# Reading an antibody interface on a pentapeptide repeat protein

The surface this antibody covers lies near the N-terminus of a pentapeptide repeat-containing protein from Mariprofundus. It includes a helical patch, where leucines sit among charged side chains, and the loop that follows it. The binder is an Fv, a pair of heavy and light variable domains.

Target sequence: MEDVTDNPLKKKICRLLQDGMVEEVNTLLAGRDVFSLAGANLRSANLQGLHANGIDFSNAYFRSANLKGLDMRSCTLEGASLHGAKIAGTYFPEELMPDEILLSVSHGTRLRYR

Starting binder: VH: QVQLVQSGAEVKKPGSSVKVSCKASGGSIRKYIISWVRQAPGQGLEWMGWIYPRVSLTNYAQKFQGRVIITADESSNTAYMELNSLKSEDTAVYYCAKINTDRSPPGGRDGDGSFDIWGQGTMVTVSS VL: DIVLTQTPLSLPVSLGDQASISCRSSQSFLSRSYSKLMHWYLQKPGQSPKLLIYKVSNRASGVPDRFSGSGSGTDFTLKISRVEAEDLGVYFCSQASDNNPYTFGAGTKLELK

The two are predicted to dock like this:
């Protein structure tokens, strides 16, 4: 049975991301095809350079975060909020329609997969 | 090439502590995630925890939480594992190993999370 | 916690035989988990373990092509097409979970009959 309770490493990873330590997070998450950051508070975080493959960002908060250039196609983003996030060059999962993304960026609505 | 060399065998009494060292050569320990794994006689492998010295971050297996302390000294390029309140069940060979987090493999983006370099092991015997 | 069950625990062979070792994980994809991180290690007598196969099917540097790994879901297999004397020892499968622990199988001893 896969355990979905909070991972102690999750809190440490969230703090590192909030501090802009993206390359250190890349090192810590190396060799994990998936990792849960569900519900993470990443408001105003600069995530440029993050290797986001396989990260579960369900219900995460990206208000005013910098997501420029991230490849998020293999992420889970359902329920996340992008209010005011910088998304230039960001690749999103196929399940998210452009209008849904733009609505979240402009109004902070939670992303819904189609 | 990266190599990990461990301290020598130890004999300890129940209730005492042991501190095993793991000295790296061929690379700076500060950039590695160093894991500790033990193997009781005739038994399998059991992960204990790791340290990432660059950010002074440790992660311990729940079984060892509260008894194990993993540290690193960057000036000596050495990681340490200290196990407290020893019991006879702690008799084992203790290994340090480097987690592969490097992008060195051809075609790789990140490392694969395997233990790619192992120390030679340190026998710790706990007996009265 | 994930439990990895290896079979057989002992595998007697003659040199030149094909050998097959199974590793079964106690967990499947109940959420977005993680079976692709199966690794195999060989521990020769008196030595530390050495990486043999990473991420199910990729041979580590220097590992001969007579070794192959396969599997998905909960069931994984290591095969040796023609056993040589240097292949004798104990084989461990390993898997990491997203919480933390590296879990190892109990080992399969490949030995001459």
């Amino acid at each position: 049975m896969e355990d979905v309770t909070d991972n102690p490493l999750k809190k440490k990873i969230c703090r590192l991301l909030q501090d802009g330590m993206v390359e250190e997070v890349n090192t810590l998450l190396a060799g994990r095809d998936v990792f849960s950051l569900a519900g993470a508070n990443l408001r105003s975080a600069n995530l440029q350079g993050l290797h986001a493959n396989g990260i579960d960002f369900s219900n995460a908060y990206f208000r005013s975060a910098n997501l420029k250039g991230l490849d998020m196609r293999s992420c889970t983003l359902e329920g996340a909020s992008l209010h005011g996030a910088k998304i230039a060059g960001t690749y999103f999962p196929e399940e998210l329609m452009p209008d849904e993304i733009l609505l979240s960026v402009s109004h902070g609505t939670r992303l819904r997969y189609r | 090439q990266v190599q990990l060399v461990q301290s020598g065998a130890e004999v300890k009494k129940p209730g005492s502590s042991v501190k095993v060292s793991c000295k790296a050569s061929g690379g700076s320990i500060r950039k590695y995630i160093i894991s500790w794994v033990r193997q009781a006689p005739g038994q399998g492998l059991e992960w204990m925890g790791w340290i990432y010295p660059r950010v002074s971050l440790t992660n311990y297996a729940q079984k060892f939480q509260g008894r194990v302390i993993i540290t690193a000294d960057e000036s000596s390029n050495t990681a340490y594992m200290e196990l407290n309140s020893l019991k006879s069940e702690d008799t084992a060979v203790y290994y340090c190993a480097k987690i592969n987090t490097d992008r060195s493999p051809p075609g790789g983006r990140d490392g694969d999370g395997s233990f790619d370099i192992w120390g030679q092991g340190t026998m710790v015997t706990v007996s009265s | 916690d994930i439990v990895l069950t290896q079979t057989p625990l002992s595998l007697p062979v003659s040199l030149g035989d094909q050998a097959s070792i199974s590793c079964r994980s106690s967990q499947s994809f109940l959420s977005r988990s993680y079976s692709k991180l199966m690794h195999w290690y060989l521990q020769k007598p008196g030595q530390s373990p050495k990486l043999l196969i990473y991420k199910v099917s990729n041979r580590a540097s220097g590992v001969p092509d007579r070794f192959s790994g396969s599997g998905s879901g909960t069931d994984f297999t290591l095969k040796i097409s023609r056993v040589e004397a240097e292949d004798l020892g104990v084989y461990f499968c390993s898997q990491a979970s997203d919480n933390n622990p590296y879990t190892f199988g109990a080992g399969t001893k490949l030995e001459l009959k």

Binder residues carry H: for the heavy chain or L: for the light chain, and target residues have no prefix. Numbering runs sequentially along each chain, without an antibody numbering scheme. All structures and binding changes here are computed predictions, not laboratory observations. Each design makes one or more swaps in the parent sequence, meaning the best design so far.

## The heavy chain and the helical patch

H:L57, in CDR-H2, rests against K12 and L28. What is your best estimate: does H:L57P strengthen, weaken or preserve binding?

Prediction: Weakens it greatly, by this estimate. The variant has no reliable modelled placement. Proline shortens the nonpolar side chain and constrains the backbone, and either change could explain the loss.

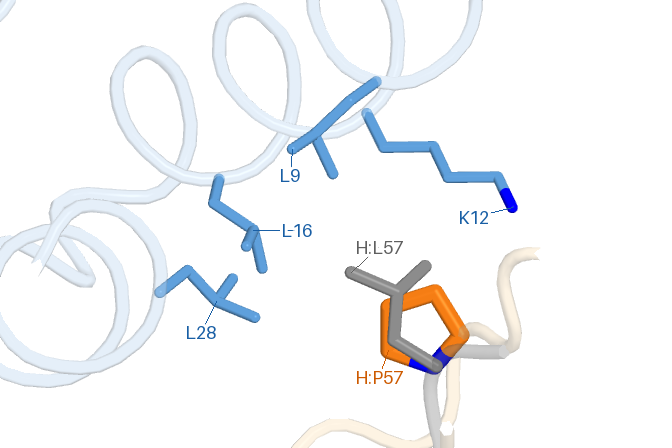
H:L57P is overlaid on the parent's pose, with the old side chain gray, the new one orange, and target residues L9, K12, L16 and L28 blue. Throughout, dashed lines are the polar contacts of just the one model drawn; the text follows the consensus of the predictions, so the two can differ.

H:L57F/H:T101R changes the same leucine along with a CDR-H3 threonine that lies against T27 and A30. What is the predicted consequence for binding?

Prediction: Decline. The binder shifts, and H:F57 meets P8, L9 and K12 but leaves L28. H:R101 only grazes T27 and A30, while H:R103 loses its hydrogen bond to the target's H51. Either larger side chain may fit poorly, but their effects cannot be separated.

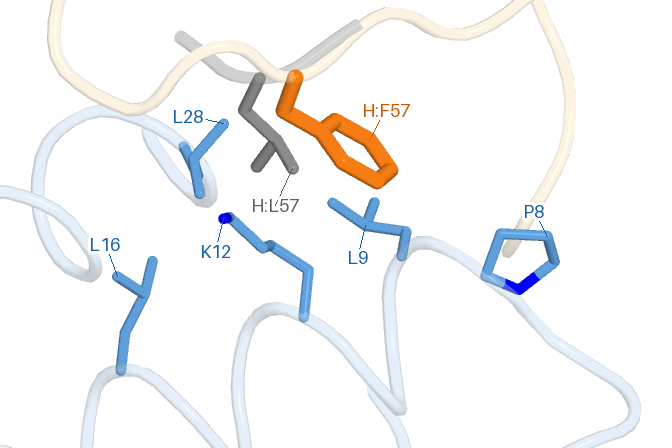
H:L57F is shown with target residues P8, L9, K12, L16 and L28.

H:W50, in CDR-H2, contacts L9 and L28, whereas L:K55, in CDR-L2, has no stable target contact. Is H:W50R/L:K55R expected to bind better than, worse than or the same as the parent sequence?

Prediction: Much worse. No dependable bound arrangement emerges. Putting a charge in place of an aromatic ring beside two leucines is a plausible cause, though the light-chain swap may contribute.

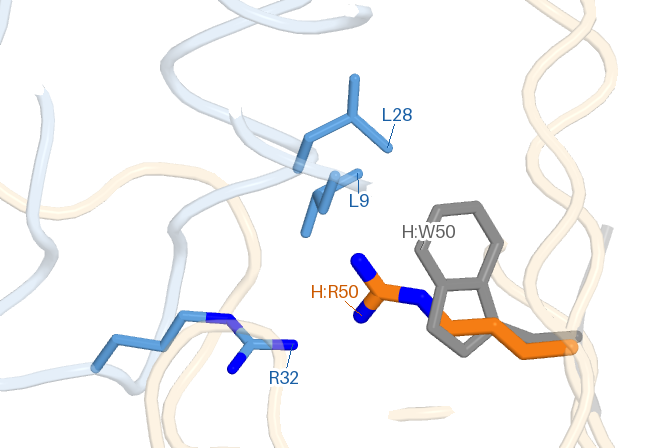
H:W50R is overlaid on the parent's pose beside target residues L9, L28 and R32.

## Around the target's G31

H:D112, in CDR-H3, skims G31, and L:L37, in CDR-L1, sits against G31 and R32. Would you estimate that H:D112S/L:L37T strengthens, weakens or preserves binding?

Prediction: Strengthens it, by this estimate, and both swaps enter the parent sequence. H:S112 still skims G31, and L:T37 only brushes G31, R32 and D33. Elsewhere, H:D110 gains a backbone-to-backbone hydrogen bond with G31, and L:N99 gains a hydrogen bond to N7. The smaller side chains may help indirectly by letting nearby loops settle.

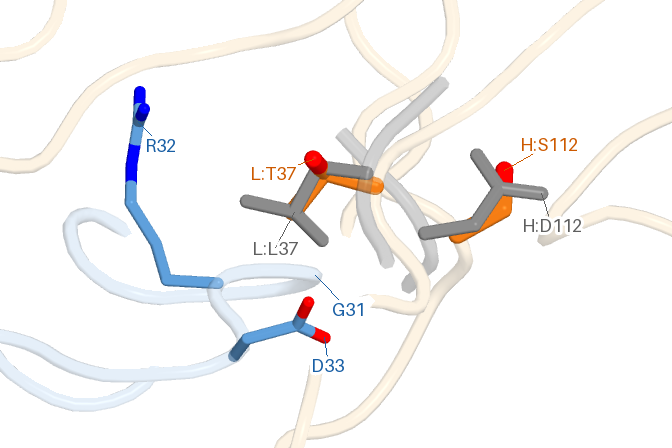
L:L37T and H:D112S appear with target residues G31, R32 and D33.

Within CDR-H3, H:T101 contacts T27 and A30, H:G108 has no lasting contact, and H:G113 grazes A30 and G31. Which verdict describes the predicted binding effect of H:T101S/H:G108S/H:G113A?

Prediction: Decline, and a steep one. H:S101 keeps only T27, H:A113 presses on G31, and H:S108 remains unengaged. Both newly gained hydrogen bonds disappear, as does a salt bridge from L:D98 to K10. The loop may need threonine's methyl group, glycine's backbone freedom, or both.

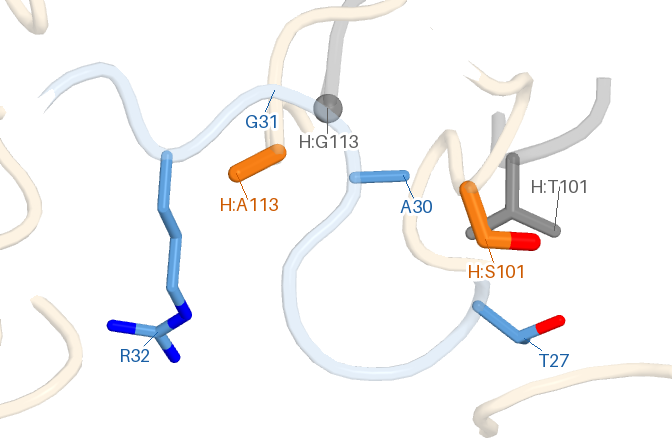
H:T101S and H:G113A appear with target residues T27, A30, G31 and R32.

## The target's L28 and its surroundings

In CDR-H2, H:V55 lies against L16 and E24, and H:L57 against K12 and L28. Is predicted binding better, worse or the same with H:V55S/H:L57D?

Prediction: Far worse. The binder cannot be placed with confidence. Both swaps bring polar groups to a largely nonpolar patch, and partly burying an aspartate would probably be costly.

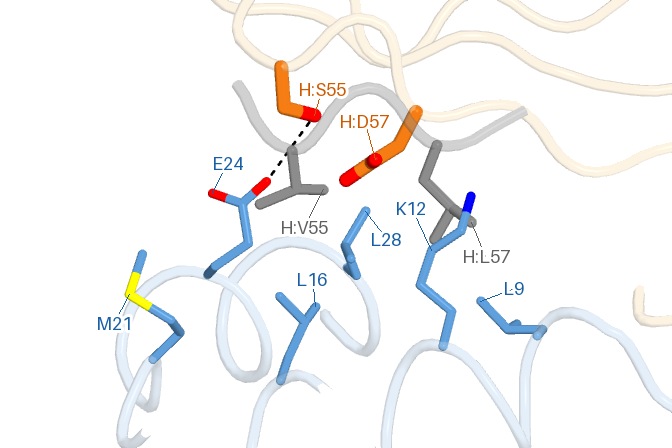
H:V55S and H:L57D are shown with target residues L9, K12, L16, M21, E24 and L28.

H:I33, in CDR-H1, contacts T27 and L28. H:G107, in CDR-H3, has no stable partner, and L:N100, in CDR-L3, hydrogen-bonds to R32. By your estimate, does H:I33Y/H:G107Y/L:N100D strengthen, weaken or preserve binding?

Prediction: Weakens it sharply, by this estimate. The binder adopts a different pose, where H:Y33 grazes T76, L:D100 grazes N7, and H:Y107 finds no steady partner. A tyrosine may be too bulky for the isoleucine's place, but any of the three swaps could be responsible.

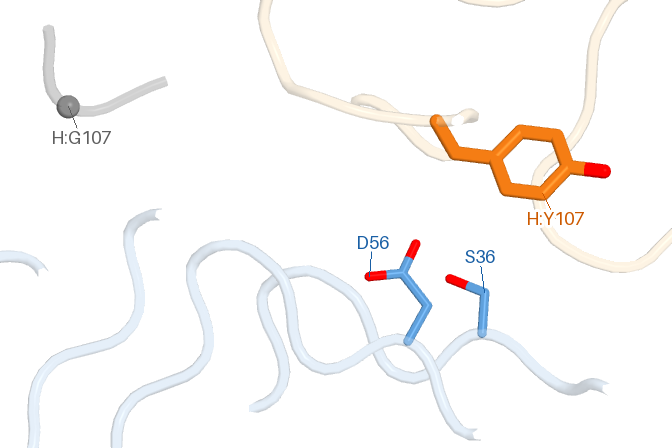
H:G107Y is shown near target residues S36 and D56, with the parent overlaid on the new pose.

## The light chain and the target's loop

L:A96, in CDR-L3, makes glancing contact with R32. What is the expected binding consequence of L:A96S?

Prediction: Decline. The serine holds no steady contact, and the pose shifts. L:D98 trades its salt bridge with K10 for one with R32. L:S35 gains contacts, but the hydrogen bonds from L:S97 to R32 and L:N99 to N7 are lost. This position may prefer a nonpolar side chain.

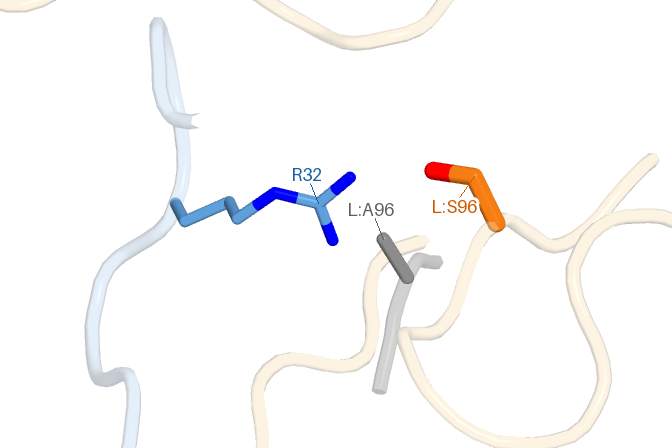
L:A96S is shown with target residue R32.

H:P106, in CDR-H3, has no regular target contact. L:Y34, in CDR-L1, leans on D33, and L:N100 hydrogen-bonds to R32. Is H:P106S/L:Y34N/L:N100L predicted to bind better than, worse than or the same as the parent sequence?

Prediction: Better, and all three swaps carry forward. L:L100 nestles against L9, R32 and F35, with a backbone hydrogen bond to R32. L:N34 only brushes D33, H:S106 stays unengaged, and H:D110 loses its bond to G31. The leucine's added nonpolar contact is the likeliest benefit, although no design tests it alone.

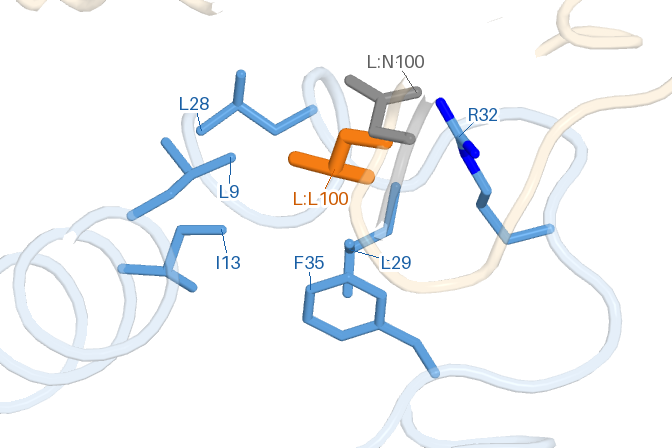
L:N100L appears among target residues L9, I13, L28, L29, R32 and F35.

L:K55 now lies just within reach of G31 and D33. Would you estimate that L:K55S strengthens, weakens or preserves binding?

Prediction: Weakens it severely, by this estimate, leaving no trustworthy pose. Such faint contacts do not explain so large a loss. One possibility is that lysine's positive charge complements D33 even without close packing.

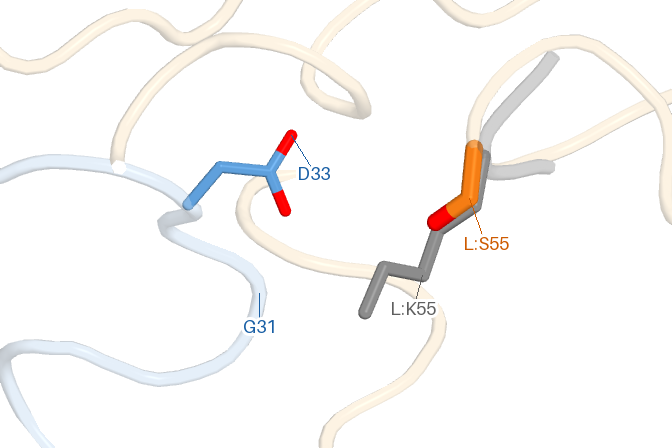
L:K55S is overlaid on the parent's pose beside target residues G31 and D33.

L:A96 still only grazes R32. What verdict sums up the predicted binding effect of L:A96L?

Prediction: Improvement, so the swap joins the parent sequence. Leucine makes fuller contact with R32. Arginine has a hydrocarbon stem beneath its charged tip, and nonpolar packing there could explain why leucine helps where serine hurts.

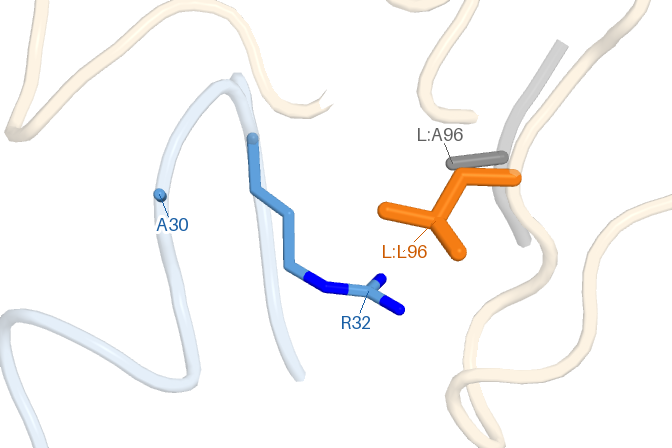
L:A96L is shown with target residues A30 and R32.

In CDR-L3, L:D98 forms a salt bridge with K10 and a hydrogen bond to the backbone of S36, while L:P101 has no consistent contact. Is modelled binding better, worse or the same with L:D98E/L:P101L?

Prediction: Better, and both swaps are kept. L:E98 retains those interactions, adds a salt bridge with R32, and lies against K10 and F35. L:L101 has no steady partner. CDR-L1 gives up hydrogen bonds to D33 and V34 but gains other contacts with R32 and V34. Glutamate's extra methylene probably lets it span both positive residues, though removing the proline may also help.

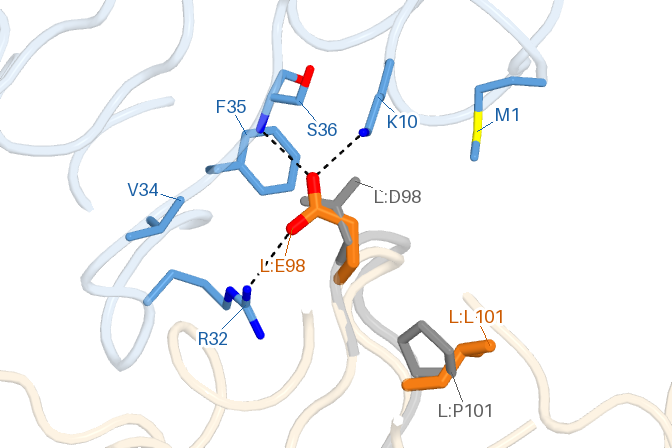
L:D98E and L:P101L appear with target residues including K10, R32, F35 and S36.

L:S33, in CDR-L1, now rests on V34. What is your estimate: does L:S33W strengthen, weaken or preserve binding?

Prediction: Roughly preserves it, by this estimate, and the parent sequence stays. Tryptophan also rests on V34, while backbone hydrogen bonds from H:G111 to G31 and L:S97 to R32 drop out. Those losses may offset whatever the larger ring offers.

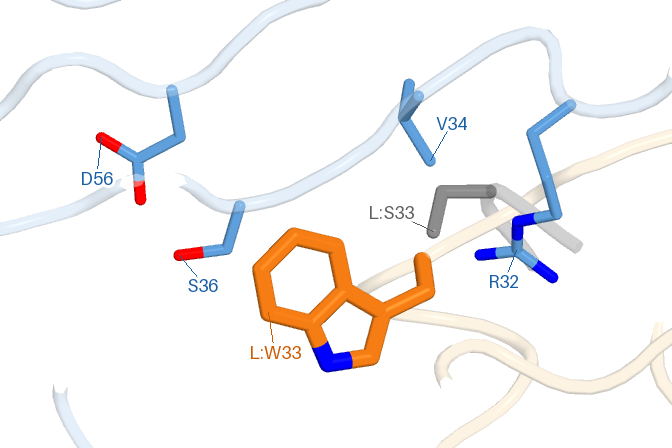
L:S33W is shown with target residues R32, V34, S36 and D56.

L:S97, in CDR-L3, hydrogen-bonds to R32 through its backbone. What binding change is predicted for L:S97I?

Prediction: None, or close to it, and the swap is not kept. Isoleucine makes the same backbone bond, which may explain the tolerance. H:D110 regains its bond to G31, but L:T37 loses its packing with R32, and L:E98 its contacts with F35 and S36.

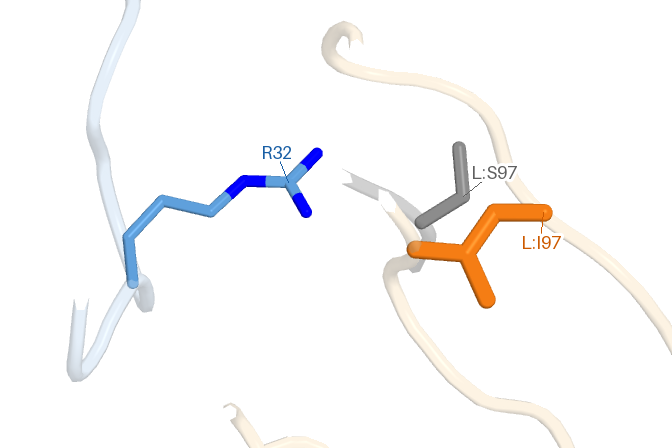
L:S97I is shown with target residue R32.

## Beside the target's K10 and K12

H:N100, in CDR-H3, skims A30. L:E98 pairs with K10 and R32 and also contacts F35 and S36. Is H:N100Y/L:E98R expected to bind better than, worse than or the same as the parent sequence?

Prediction: Much worse. The binder takes another pose, with L:R98 against a different target patch that includes F92, E94, P98 and I101. H:Y100 has no stable contact. Repulsion from K10 and R32 plausibly disfavors the original site, though the tyrosine's role is unresolved.

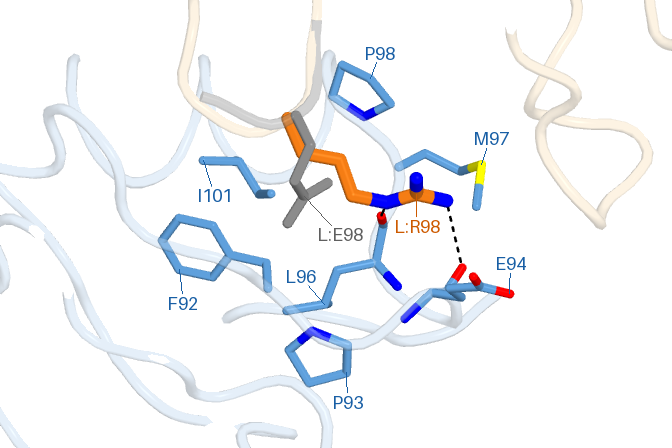
L:E98R is shown near target residues F92, E94, L96, P98 and I101, with the parent overlaid on the new pose.

Back in CDR-H2, H:L57 sits against L9, K12 and L28. Would you estimate that H:L57K strengthens, weakens or preserves binding?

Prediction: Weakens it greatly, by this estimate. No convincing pose is found. Lysine would bring a positive charge next to two leucines and another lysine. Together with the proline, phenylalanine and aspartate designs, this suggests a site suited to both leucine's shape and its nonpolar character.

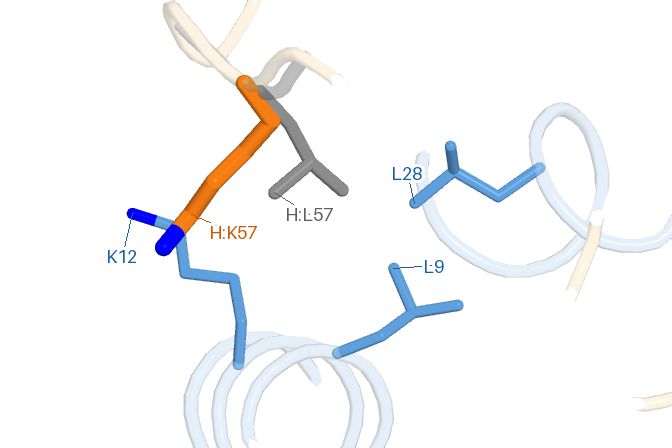
H:L57K is overlaid on the parent's pose beside target residues L9, K12 and L28.

## The whole interface

The best design carries H:P106S/H:D112S and L:Y34N/L:L37T/L:A96L/L:D98E/L:N100L/L:P101L. It is predicted to bind far better than the starting sequence, and its interface is modelled with confidence.

Final binder: VH: QVQLVQSGAEVKKPGSSVKVSCKASGGSIRKYIISWVRQAPGQGLEWMGWIYPRVSLTNYAQKFQGRVIITADESSNTAYMELNSLKSEDTAVYYCAKINTDRSPSGGRDGSGSFDIWGQGTMVTVSS VL: DIVLTQTPLSLPVSLGDQASISCRSSQSFLSRSNSKTMHWYLQKPGQSPKLLIYKVSNRASGVPDRFSGSGSGTDFTLKISRVEAEDLGVYFCSQLSENLLYTFGAGTKLELK

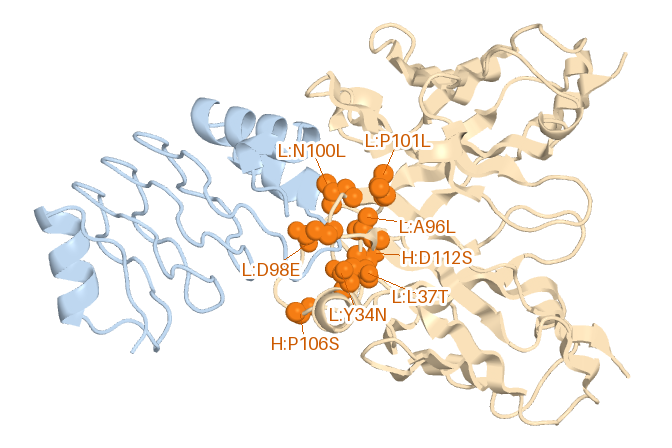
The final complex shows the target in pale blue and the binder in pale orange, with side chains that differ from the start as orange spheres.

On the helical patch, the predictions favor keeping the nonpolar and aromatic cover that H:I33, H:W50, H:Y52, H:V55 and H:L57 provide around L28. The evidence is most direct for H:L57. At the edge, H:R54 pairs with E24, while CDR-H3 contributes H:T101, H:R103 and the backbone of H:G111.

On the target's loop, they favor surrounding R32 with complementary chemistry: leucines at L:96 and L:100 for packing, and an acid at L:98 long enough to reach both R32 and K10. Of these gains, only the one at L:96 is isolated by a single swap. L:K36 and L:K55 supply positive charge, each forming a salt bridge with D33 in the final model. Extra bulk at L:33 or L:97 is tolerated without clear benefit.

The predictions argue against charge or proline on the leucine patch, and against serine at L:55 or L:96. With less certainty, because these swaps come in combinations, they also favor avoiding a positive charge at L:98, bulkier residues at H:33, H:57 or H:101, and the loss of glycine at H:108 and H:113.